The target is a DUF2195 family protein from an unclassified Moritella.

Target sequence: MAVLKRSLYISLILTGCAQASPQLNIDINNKLSSCFQLQQQTISITNEVPILEAKYQVKKNISECACNSKILSYSTAIVTDDLETQIIAGQFILNTEDSFNIPIASSQKIVGDYDLNITLACALPN

Starting nanobody, numbered sequentially rather than by an antibody scheme: QVQLVESGGGLVQPGGSLRLSCAASGFTVEDKKPAWFRQAPGKEREGVSWLSVDDGIPTYVDSVKDRFTISRHNANNTVYLQMNMLKPEDTAIYYCAARDESRRRRPGGRFPYWGQGTQVTVSS

Here is the predicted structure of the unmutated complex.
């Protein structure tokens, strides 16, 4: 019966599924939300490094959020069982462009399938 | 009972547009993190876009940036995916999904709620 041969070929095609794509589940805690509001994020992965582009709209001068400079800080934490473990921190700047780009981990392998919490705040010392 | 039902898939030419809908019942979409996933033939399922629970800020993967728009309509408990400038590479089964924001969700942080999927085919 030729029917089994055709079913076998269809099954072989479907067995070519590869590895799961990483799911970067990101929540942003913007402690400066009275001064700038996030509008949209885009995630890209370059050489296994996840990069977040965040588009924003300025509401007030950053000095009204008690920041001493336009250099701001971020930190990324992995969230597990009500615990947050910081995996990267750095700085970014609000400039004349309407977006900033930050690496949110040194490698997507560190993130795995965990949820991420990214906190935006004034840079230290403040 | 929690249920997600997708609609709006179909056949479209390259450069065309489609709007996918995901009607939710048994929960309020404001209370969950809604997302769109897709699975192309021979590929693993991948995230496409999702909304933050609290502020509704959308996130996109780079491959759909500036072409796809996720939104939700709380009054009719529905999540949408507007897909513009469609390419053959966008051909896939599109799935609506939702998850809680509970920190007790574990690694493998899978979305527990899924729709049945709707086929999108972009072909000449």
């Amino acid at each position: 019966m030729a029917v089994l041969k055709r079913s076998l070929y269809i099954s072989l095609i479907l067995t070519g599924c590869a590895q799961a794509s990483p799911q970067l589940n990101i929540d942003i805690n913007n402690k400066l939300s009275s001064c700038f509001q996030l509008q949209q994020q885009t995630i890209s992965i370059t050489n296994e490094v996840p990069i977040l582009e965040a588009k924003y709209q300025v509401k007030k001068n950053i000095s009204e959020c008690a920041c001493n400079s336009k250099i701001l800080s971020y930190s990324t934490a992995i969230v597990t069982d009500d615990l947050e473990t910081q995996i990267i921190a750095g700085q970014f700047i609000l400039n004349t462009e309407d977006s900033f780009n930050i690496p949110i981990a040194s490698s997507q392998k560190i993130v795995g399938d965990y949820d991420l919490n990214i906190t935006l705040a004034c840079a230290l010392p403040n | 009972q929690v249920q997600l039902v997708e609609s709006g898939g179909g056949l479209v030419q390259p450069g065309g547009s489609l709007r996918l809908s995901c009607a939710a019942s048994g929960f309020t979409v404001e209370d969950k993190k809604p997302a769109w996933f897709r699975q192309a033939p021979g590929k693993e399922r991948e995230g496409v876009s999702w909304l933050s629970v609290d502020d509704g800020i959308p996130t996109y993967v780079d491959s759909v940036k500036d072409r796809f728009t996720i939104s939700r309509h709380n009054a009719n408990n529905t999540v949408y995916l507007q897909m513009n400038m469609l390419k053959p590479e966008d051909t896939a089964i599109y799935y609506c999904a939702a998850r809680d924001e509970s920190r007790r969700r574990r690694p493998g942080g899978r979305f527990p709620y899924w729709g049945q999927g709707t086929q999108v085919t972009v072909s000449s």

All structures and outcomes described here are computed, and none has been confirmed by experiment.

## Round 1: Positions 59 and 107

With arginine in place of Thr59 and aspartate in place of Pro107, predicted binding falls far below that of the starting nanobody, which remains the current lead. The binder's Thr59, in CDR2, hydrogen-bonds to target Gln41 and lies against Ile43, while its Pro107, in CDR3, rests on target Tyr114. The variant has no reliable pose, so neither new charge can be singled out.

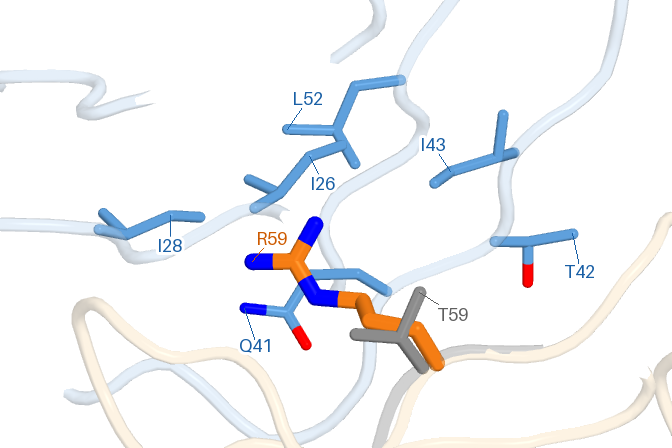
Arginine in place of Thr59, overlaid on the earlier pose near target Gln41 and Ile43, with the old side chain gray, the new one orange and target residues blue. Dashes in these pictures mark polar contacts in a single prediction; the text counts only contacts that most of the models share.

## Round 2: Positions 58 and 59

Relative to the current lead, a design with aspartate in place of Pro58 and isoleucine in place of Thr59 is expected to bind far worse. The binder's Pro58 sits against target Gln40 and shares a backbone hydrogen bond with Gln41, and isoleucine lacks the hydroxyl that Thr59 offers the same residue. Again no trustworthy pose emerges, suggesting that this stretch of CDR2 is easily disturbed.

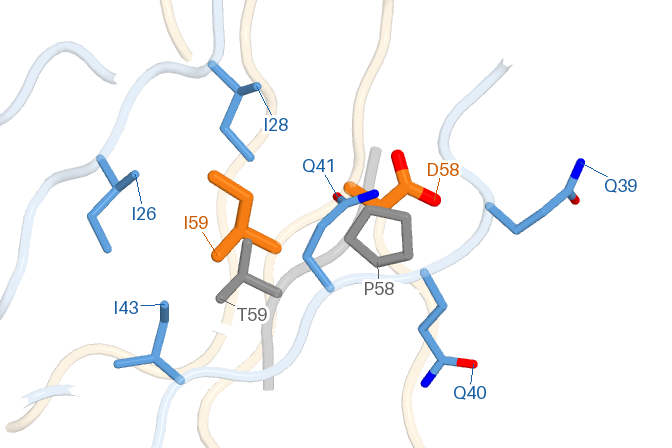
Aspartate in place of Pro58 and isoleucine in place of Thr59, with target Gln40, Gln41 and Ile43.

## Round 3: Positions 33 and 104

For methionine in place of Lys33 and lysine in place of Arg104, predicted affinity is essentially unaltered, and the lead stands. In CDR1, a salt bridge to target Asp27 gives way to contact with Asn25. In CDR3, the bridge to target Asp82 is lost, and lysine only grazes Val79, Asp81 and Asn117. The binder's Glu101 also ceases to sit near the like charge of target Asp27, which may offset these losses.

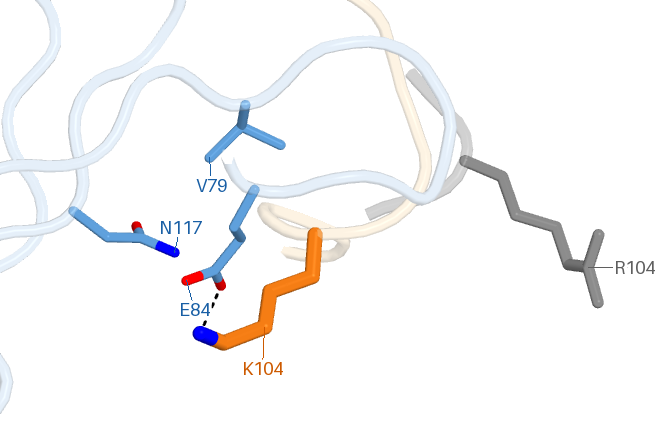
Lysine in place of Arg104 near target Val79 and Asn117, with the old binder overlaid on the new pose.

## Round 4: Positions 57 and 58

With leucine in place of Ile57 and glycine in place of Pro58, modelled binding drops sharply. Leucine keeps the contact with target Leu38 and adds Gln39 and Gln41, but glycine gives up proline's contact with Gln40 and its backbone bond to Gln41. Exchanging a rigid ring for the most flexible residue may loosen the binder's pairing with this target strand, although leucine could also contribute.

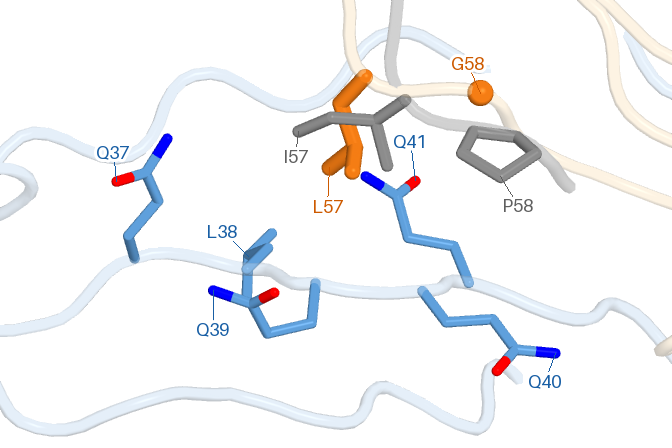
Leucine in place of Ile57 and glycine in place of Pro58, beside target Leu38 to Gln41.

## Round 5: Positions 107 and 109

Compared with the lead, isoleucine in place of Pro107 together with alanine in place of Gly109 is predicted to bind about equally, and the pair is not retained. The binder loses proline's contact with target Tyr114 and glycine's faint one with Asp113, and neither replacement engages the target steadily. These contacts appear dispensable in this design.

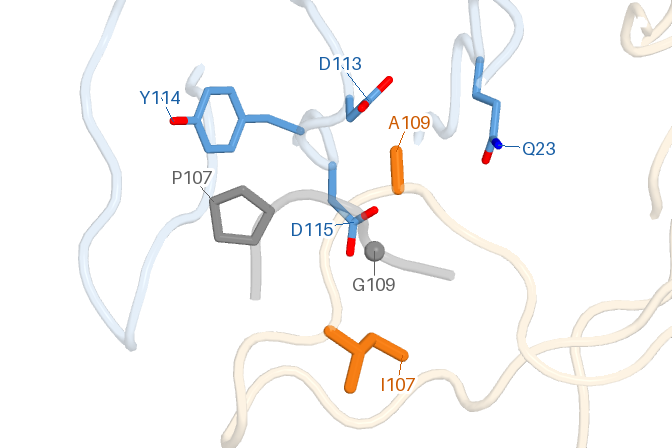
Isoleucine in place of Pro107 and alanine in place of Gly109, near target Asp113 and Tyr114.

## Round 6: Positions 105 and 112

For glycine in place of Arg105 and alanine in place of Pro112, predicted affinity improves, and this design becomes the current lead. Neither original residue touches the target steadily, nor does the alanine, but the Gly105 backbone hydrogen-bonds to target Asp115. The pose shifts: binder Arg99 gains a salt bridge to target Asp27, Arg104 meets target Val79, and Ile57 reaches target Gln39. Binder Glu101 no longer lies close to Asp27 either. Both edits alter backbone freedom and may together let CDR3 settle more favorably against the acidic surface.

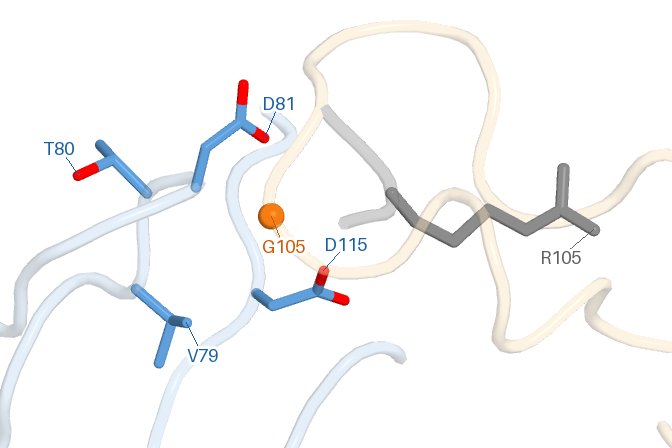
Glycine in place of Arg105 near target Asp81 and Asp115, with the old binder overlaid on the new pose.

## Round 7: Positions 105 and 106

With glutamine in place of Gly105 and isoleucine in place of Arg106, predicted binding goes down. Glutamine trades the bond to target Asp115 for contact with Val79 and a backbone bond to Asp81, while isoleucine loses arginine's marginal contact with Asp81. Binder Arg104 leaves target Val79, and Gly108 loses its backbone bond to target Asp113. New hydrogen bonds elsewhere apparently do not make up for the rearranged loop.

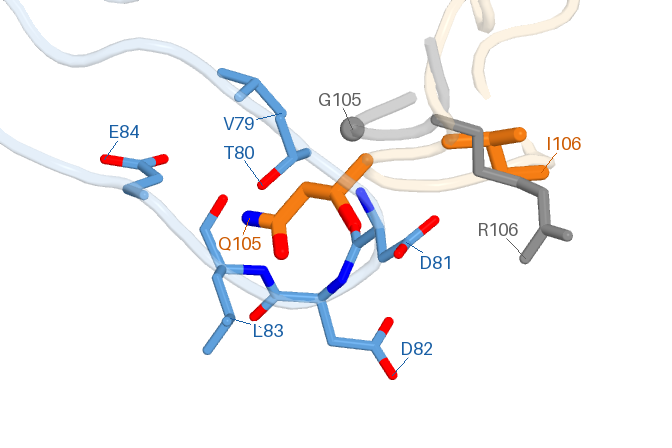
Glutamine in place of Gly105 and isoleucine in place of Arg106 near target Val79 and Asp81, with the old binder overlaid on the new pose.

## Round 8: Positions 52 and 107

Relative to the lead, aspartate in place of Ser52 with arginine in place of Pro107 is expected to bind about the same, so neither is carried forward. Serine has no steady partner, and aspartate merely brushes target Gln41. Arginine preserves the contact with target Tyr114 and adds a hydrogen bond to it, while binder Trp50 loses target Gln23. The extra bond brings no evident net benefit.

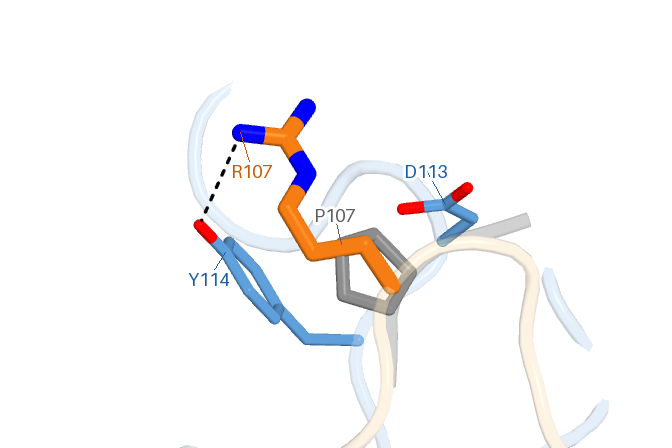
Arginine in place of Pro107, beside target Asp113 and Tyr114.

## Round 9: Positions 104 and 107

For asparagine in place of Arg104 and leucine in place of Pro107, modelled affinity is compromised. The contacts with target Val79 and Tyr114 disappear, as do binder Gly108's bond to target Asp113 and Arg110's salt bridge to target Asp115. Since lysine at 104 and isoleucine at 107 were each part of a neutral pair, removing length and positive charge at 104 is a plausible but unproven cause.

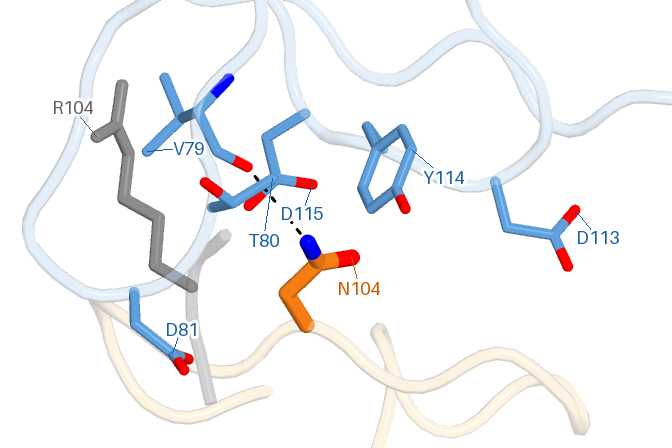
Asparagine in place of Arg104 near target Val79 and Asp81, with the old binder overlaid on the new pose.

## Round 10: Positions 33 and 58

With glycine in place of Lys33 and leucine in place of Pro58, computed binding weakens. Glycine forfeits lysine's salt bridge to target Asp27 and its hydrogen bond to the Ile26 backbone, and binder Arg99 loses Asp27 too. Leucine makes backbone bonds to target Gln39 and Gln41 but no longer rests on Gln40. The strand pairing therefore survives, and the cost may lie in the abandoned Asp27 or the missing proline ring.

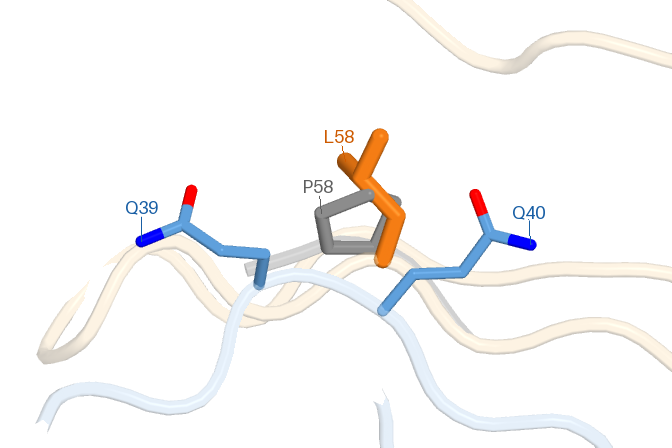
Leucine in place of Pro58, beside target Gln39 and Gln40.

## Round 11: Positions 105 and 110

Against the current lead, valine in place of Gly105 with glutamate in place of Arg110 is predicted to bind worse. Valine loses the bond to target Asp115 and only skims Asp81. The binder's Arg110 lies against target Asn25 and Tyr114 and bridges to Asp113 and Asp115, whereas glutamate makes no lasting contact. A negative charge facing these aspartates, or a branched side chain hindering the turn at 105, could explain the decline.

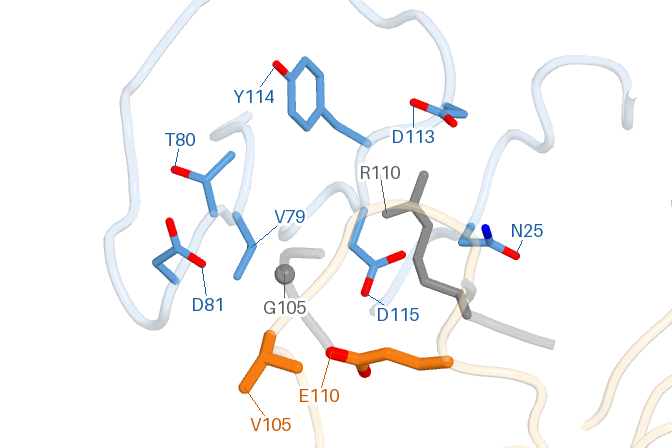
Valine in place of Gly105 and glutamate in place of Arg110, near target Asp81, Asp113 and Asp115.

## Round 12: Positions 107 and 108

For serine in place of Pro107 and proline in place of Gly108, predicted affinity is severely compromised. In the lead, binder Pro107 rests on target Tyr114 and the Gly108 backbone bonds to target Asp113; the variant cannot be placed with confidence. Proline lacks a backbone amide hydrogen and cannot adopt many of glycine's conformations, so it may disrupt the loop, though serine is not excluded.

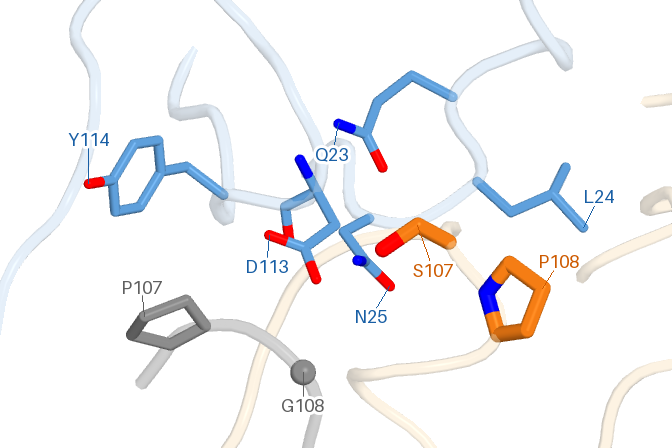
Serine in place of Pro107 and proline in place of Gly108, overlaid on the earlier pose near target Asp113 and Tyr114.

## Round 13: Positions 99 and 104

With lysine in place of Arg99 and isoleucine in place of Arg104, predicted binding decreases. The binder's Arg99 forms salt bridges with target Asp27 and Asp115, but lysine only brushes them, and isoleucine scarcely reaches target Val79. The pose shifts, and binder Gly108 loses target Asp113. Arginine's broad guanidinium group may span the aspartates in a way that lysine's amine cannot.

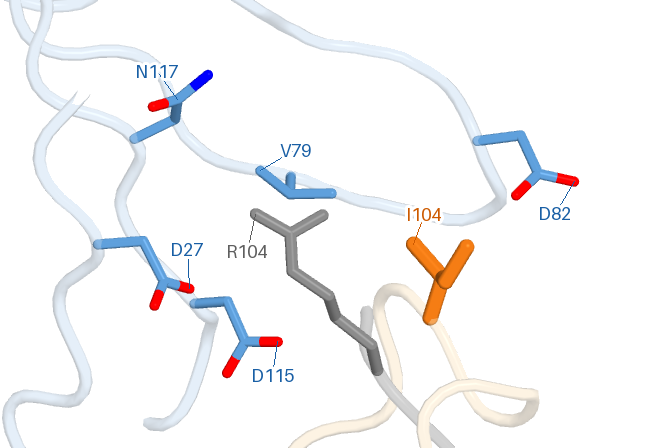
Isoleucine in place of Arg104, near target Asp27, Val79 and Asp82.

## Round 14: Positions 57 and 110

Relative to the lead, serine in place of Ile57 with glycine in place of Arg110 is expected to bind better, and both edits pass into the new lead. Serine exchanges contact with target Leu38 and Gln39 for a hydrogen bond to Gln41, and binder Pro58 gains a further backbone bond to that glutamine. A small polar residue may let CDR2 fit the strand more closely. Glycine surrenders all of Arg110's contacts, including the salt bridges to target Asp113 and Asp115. The contacts do not explain why this loss is tolerated, and neither edit can take sole credit.

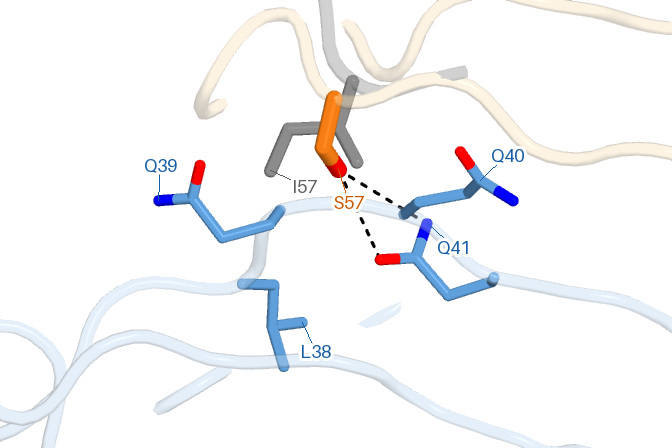
Serine in place of Ile57, beside target Leu38 to Gln41.

## Round 15: Positions 105 and 107

For proline in place of Gly105 and isoleucine in place of Pro107, computed affinity is reduced. In the current lead, binder Gly105 shares a backbone bond with target Asp81. This bond vanishes, along with Pro107's contact with target Tyr114 and Gly108's bond to target Asp113. Isoleucine at 107 was tolerated in round 5, on an earlier lead, so stiffening position 105 is the likelier cause.

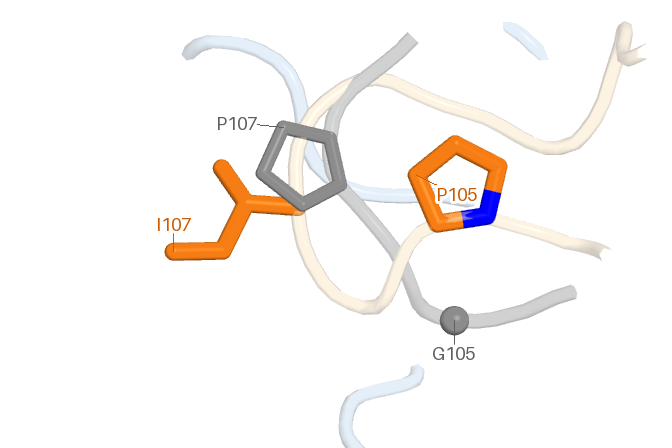
Proline in place of Gly105 and isoleucine in place of Pro107, with the old binder overlaid on the new pose and no target residue near enough to draw.

## Round 16: Positions 57 and 107

With phenylalanine in place of Ser57 and serine in place of Pro107, predicted binding falls steeply. The aromatic ring lies against target Leu38, Gln39 and Gln41, but Ser57's hydrogen bond to Gln41 and the extra bond from binder Pro58 are lost. The new Ser107 keeps target Tyr114 and bonds to Asp113. Its intact contacts point toward bulk at 57 as the difficulty, although serine at 107 also featured in the large decline of round 12.

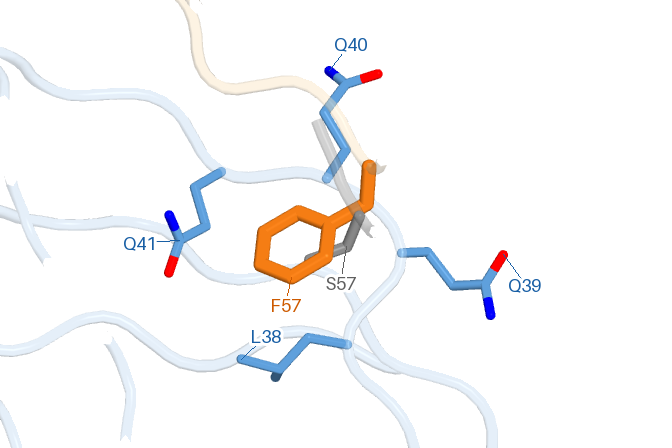
Phenylalanine in place of Ser57, beside target Leu38, Gln39 and Gln41.

## Round 17: Positions 33 and 57

Compared with the lead, histidine in place of Lys33 with lysine in place of Ser57 is predicted to bind far worse. Histidine retains neither target Ile26 nor Asp27, and Lys57 leans on target Gln39 instead of bonding to Gln41. Binder Trp50 also loses target Ile26, and Arg99 loses target Asp27. Disturbing the acidic patch and the strand at once may account for the size of the effect.

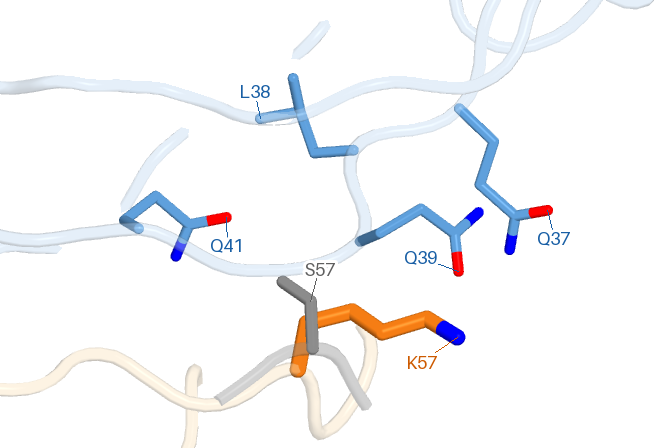
Lysine in place of Ser57, near target Gln39 and Gln41.

## Round 18: Positions 55 and 57

For leucine in place of Asp55 and methionine in place of Ser57, modelled affinity is greatly diminished. Position 55 loses only a faint contact with target Leu38. Methionine, like phenylalanine, spreads over target Leu38, Gln39 and Gln41 without serine's hydrogen bond. Binder Lys33 and Trp50 lose target Ile26, and Phe37 loses target Gln23, suggesting that bulk in CDR2 unsettles more distant contacts.

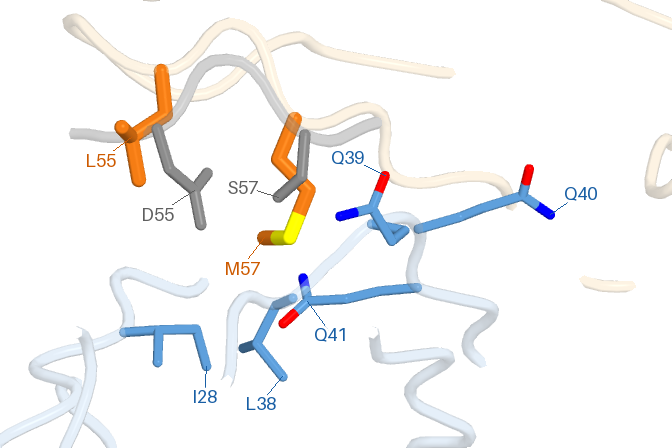
Leucine in place of Asp55 and methionine in place of Ser57, near target Leu38, Gln39 and Gln41.

## What the target asks of a binder

The best design is that of round 14, with serine in place of Ile57, glycine in place of Arg105, glycine in place of Arg110 and alanine in place of Pro112. Its interface is confidently modelled, and it is predicted to bind far better than the starting nanobody.

Final sequence: QVQLVESGGGLVQPGGSLRLSCAASGFTVEDKKPAWFRQAPGKEREGVSWLSVDDGSPTYVDSVKDRFTISRHNANNTVYLQMNMLKPEDTAIYYCAARDESRRGRPGGGFAYWGQGTQVTVSS

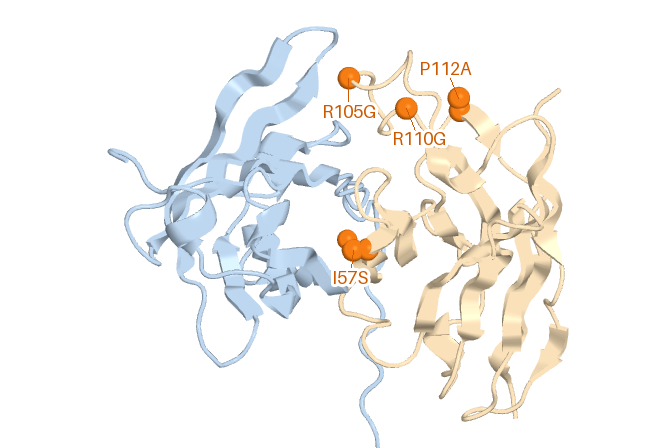
The final complex, with the target pale blue, the binder pale orange and the side chains that differ from the start as orange spheres.

The predictions favor backbone pairing with the target strand from Gln40 to Ser44, carried by binder Pro58, Tyr60 and Asp62. Small hydroxyl side chains at binder positions 57 and 59 suit target Gln41. Around this pairing, binder Trp50 covers target Ile26 and Ile43, and Lys65 forms a salt bridge with target Glu53.

On the acidic surface, the predictions favor long, positive side chains: binder Lys33, Arg99 and Arg104 meet target Asp27, Arg99 also reaches Asp115, and Arg106 meets Asp81. Not every charge is needed, since Arg105 and Arg110 both give way to glycine. Glycine at binder positions 105 and 108 appears to let the CDR3 backbone bond to target Asp81 and Asp113, while position 107, against target Tyr114, tolerates some substitution.

Because every edit is made in a pair, these preferences remain inferences. The predictions argue against large side chains at binder position 57, replacing Pro58 or Thr59, shortening the basic residues that face target Asp27, placing an acid at binder position 110, and adding bulk or rigidity at 105 and 108.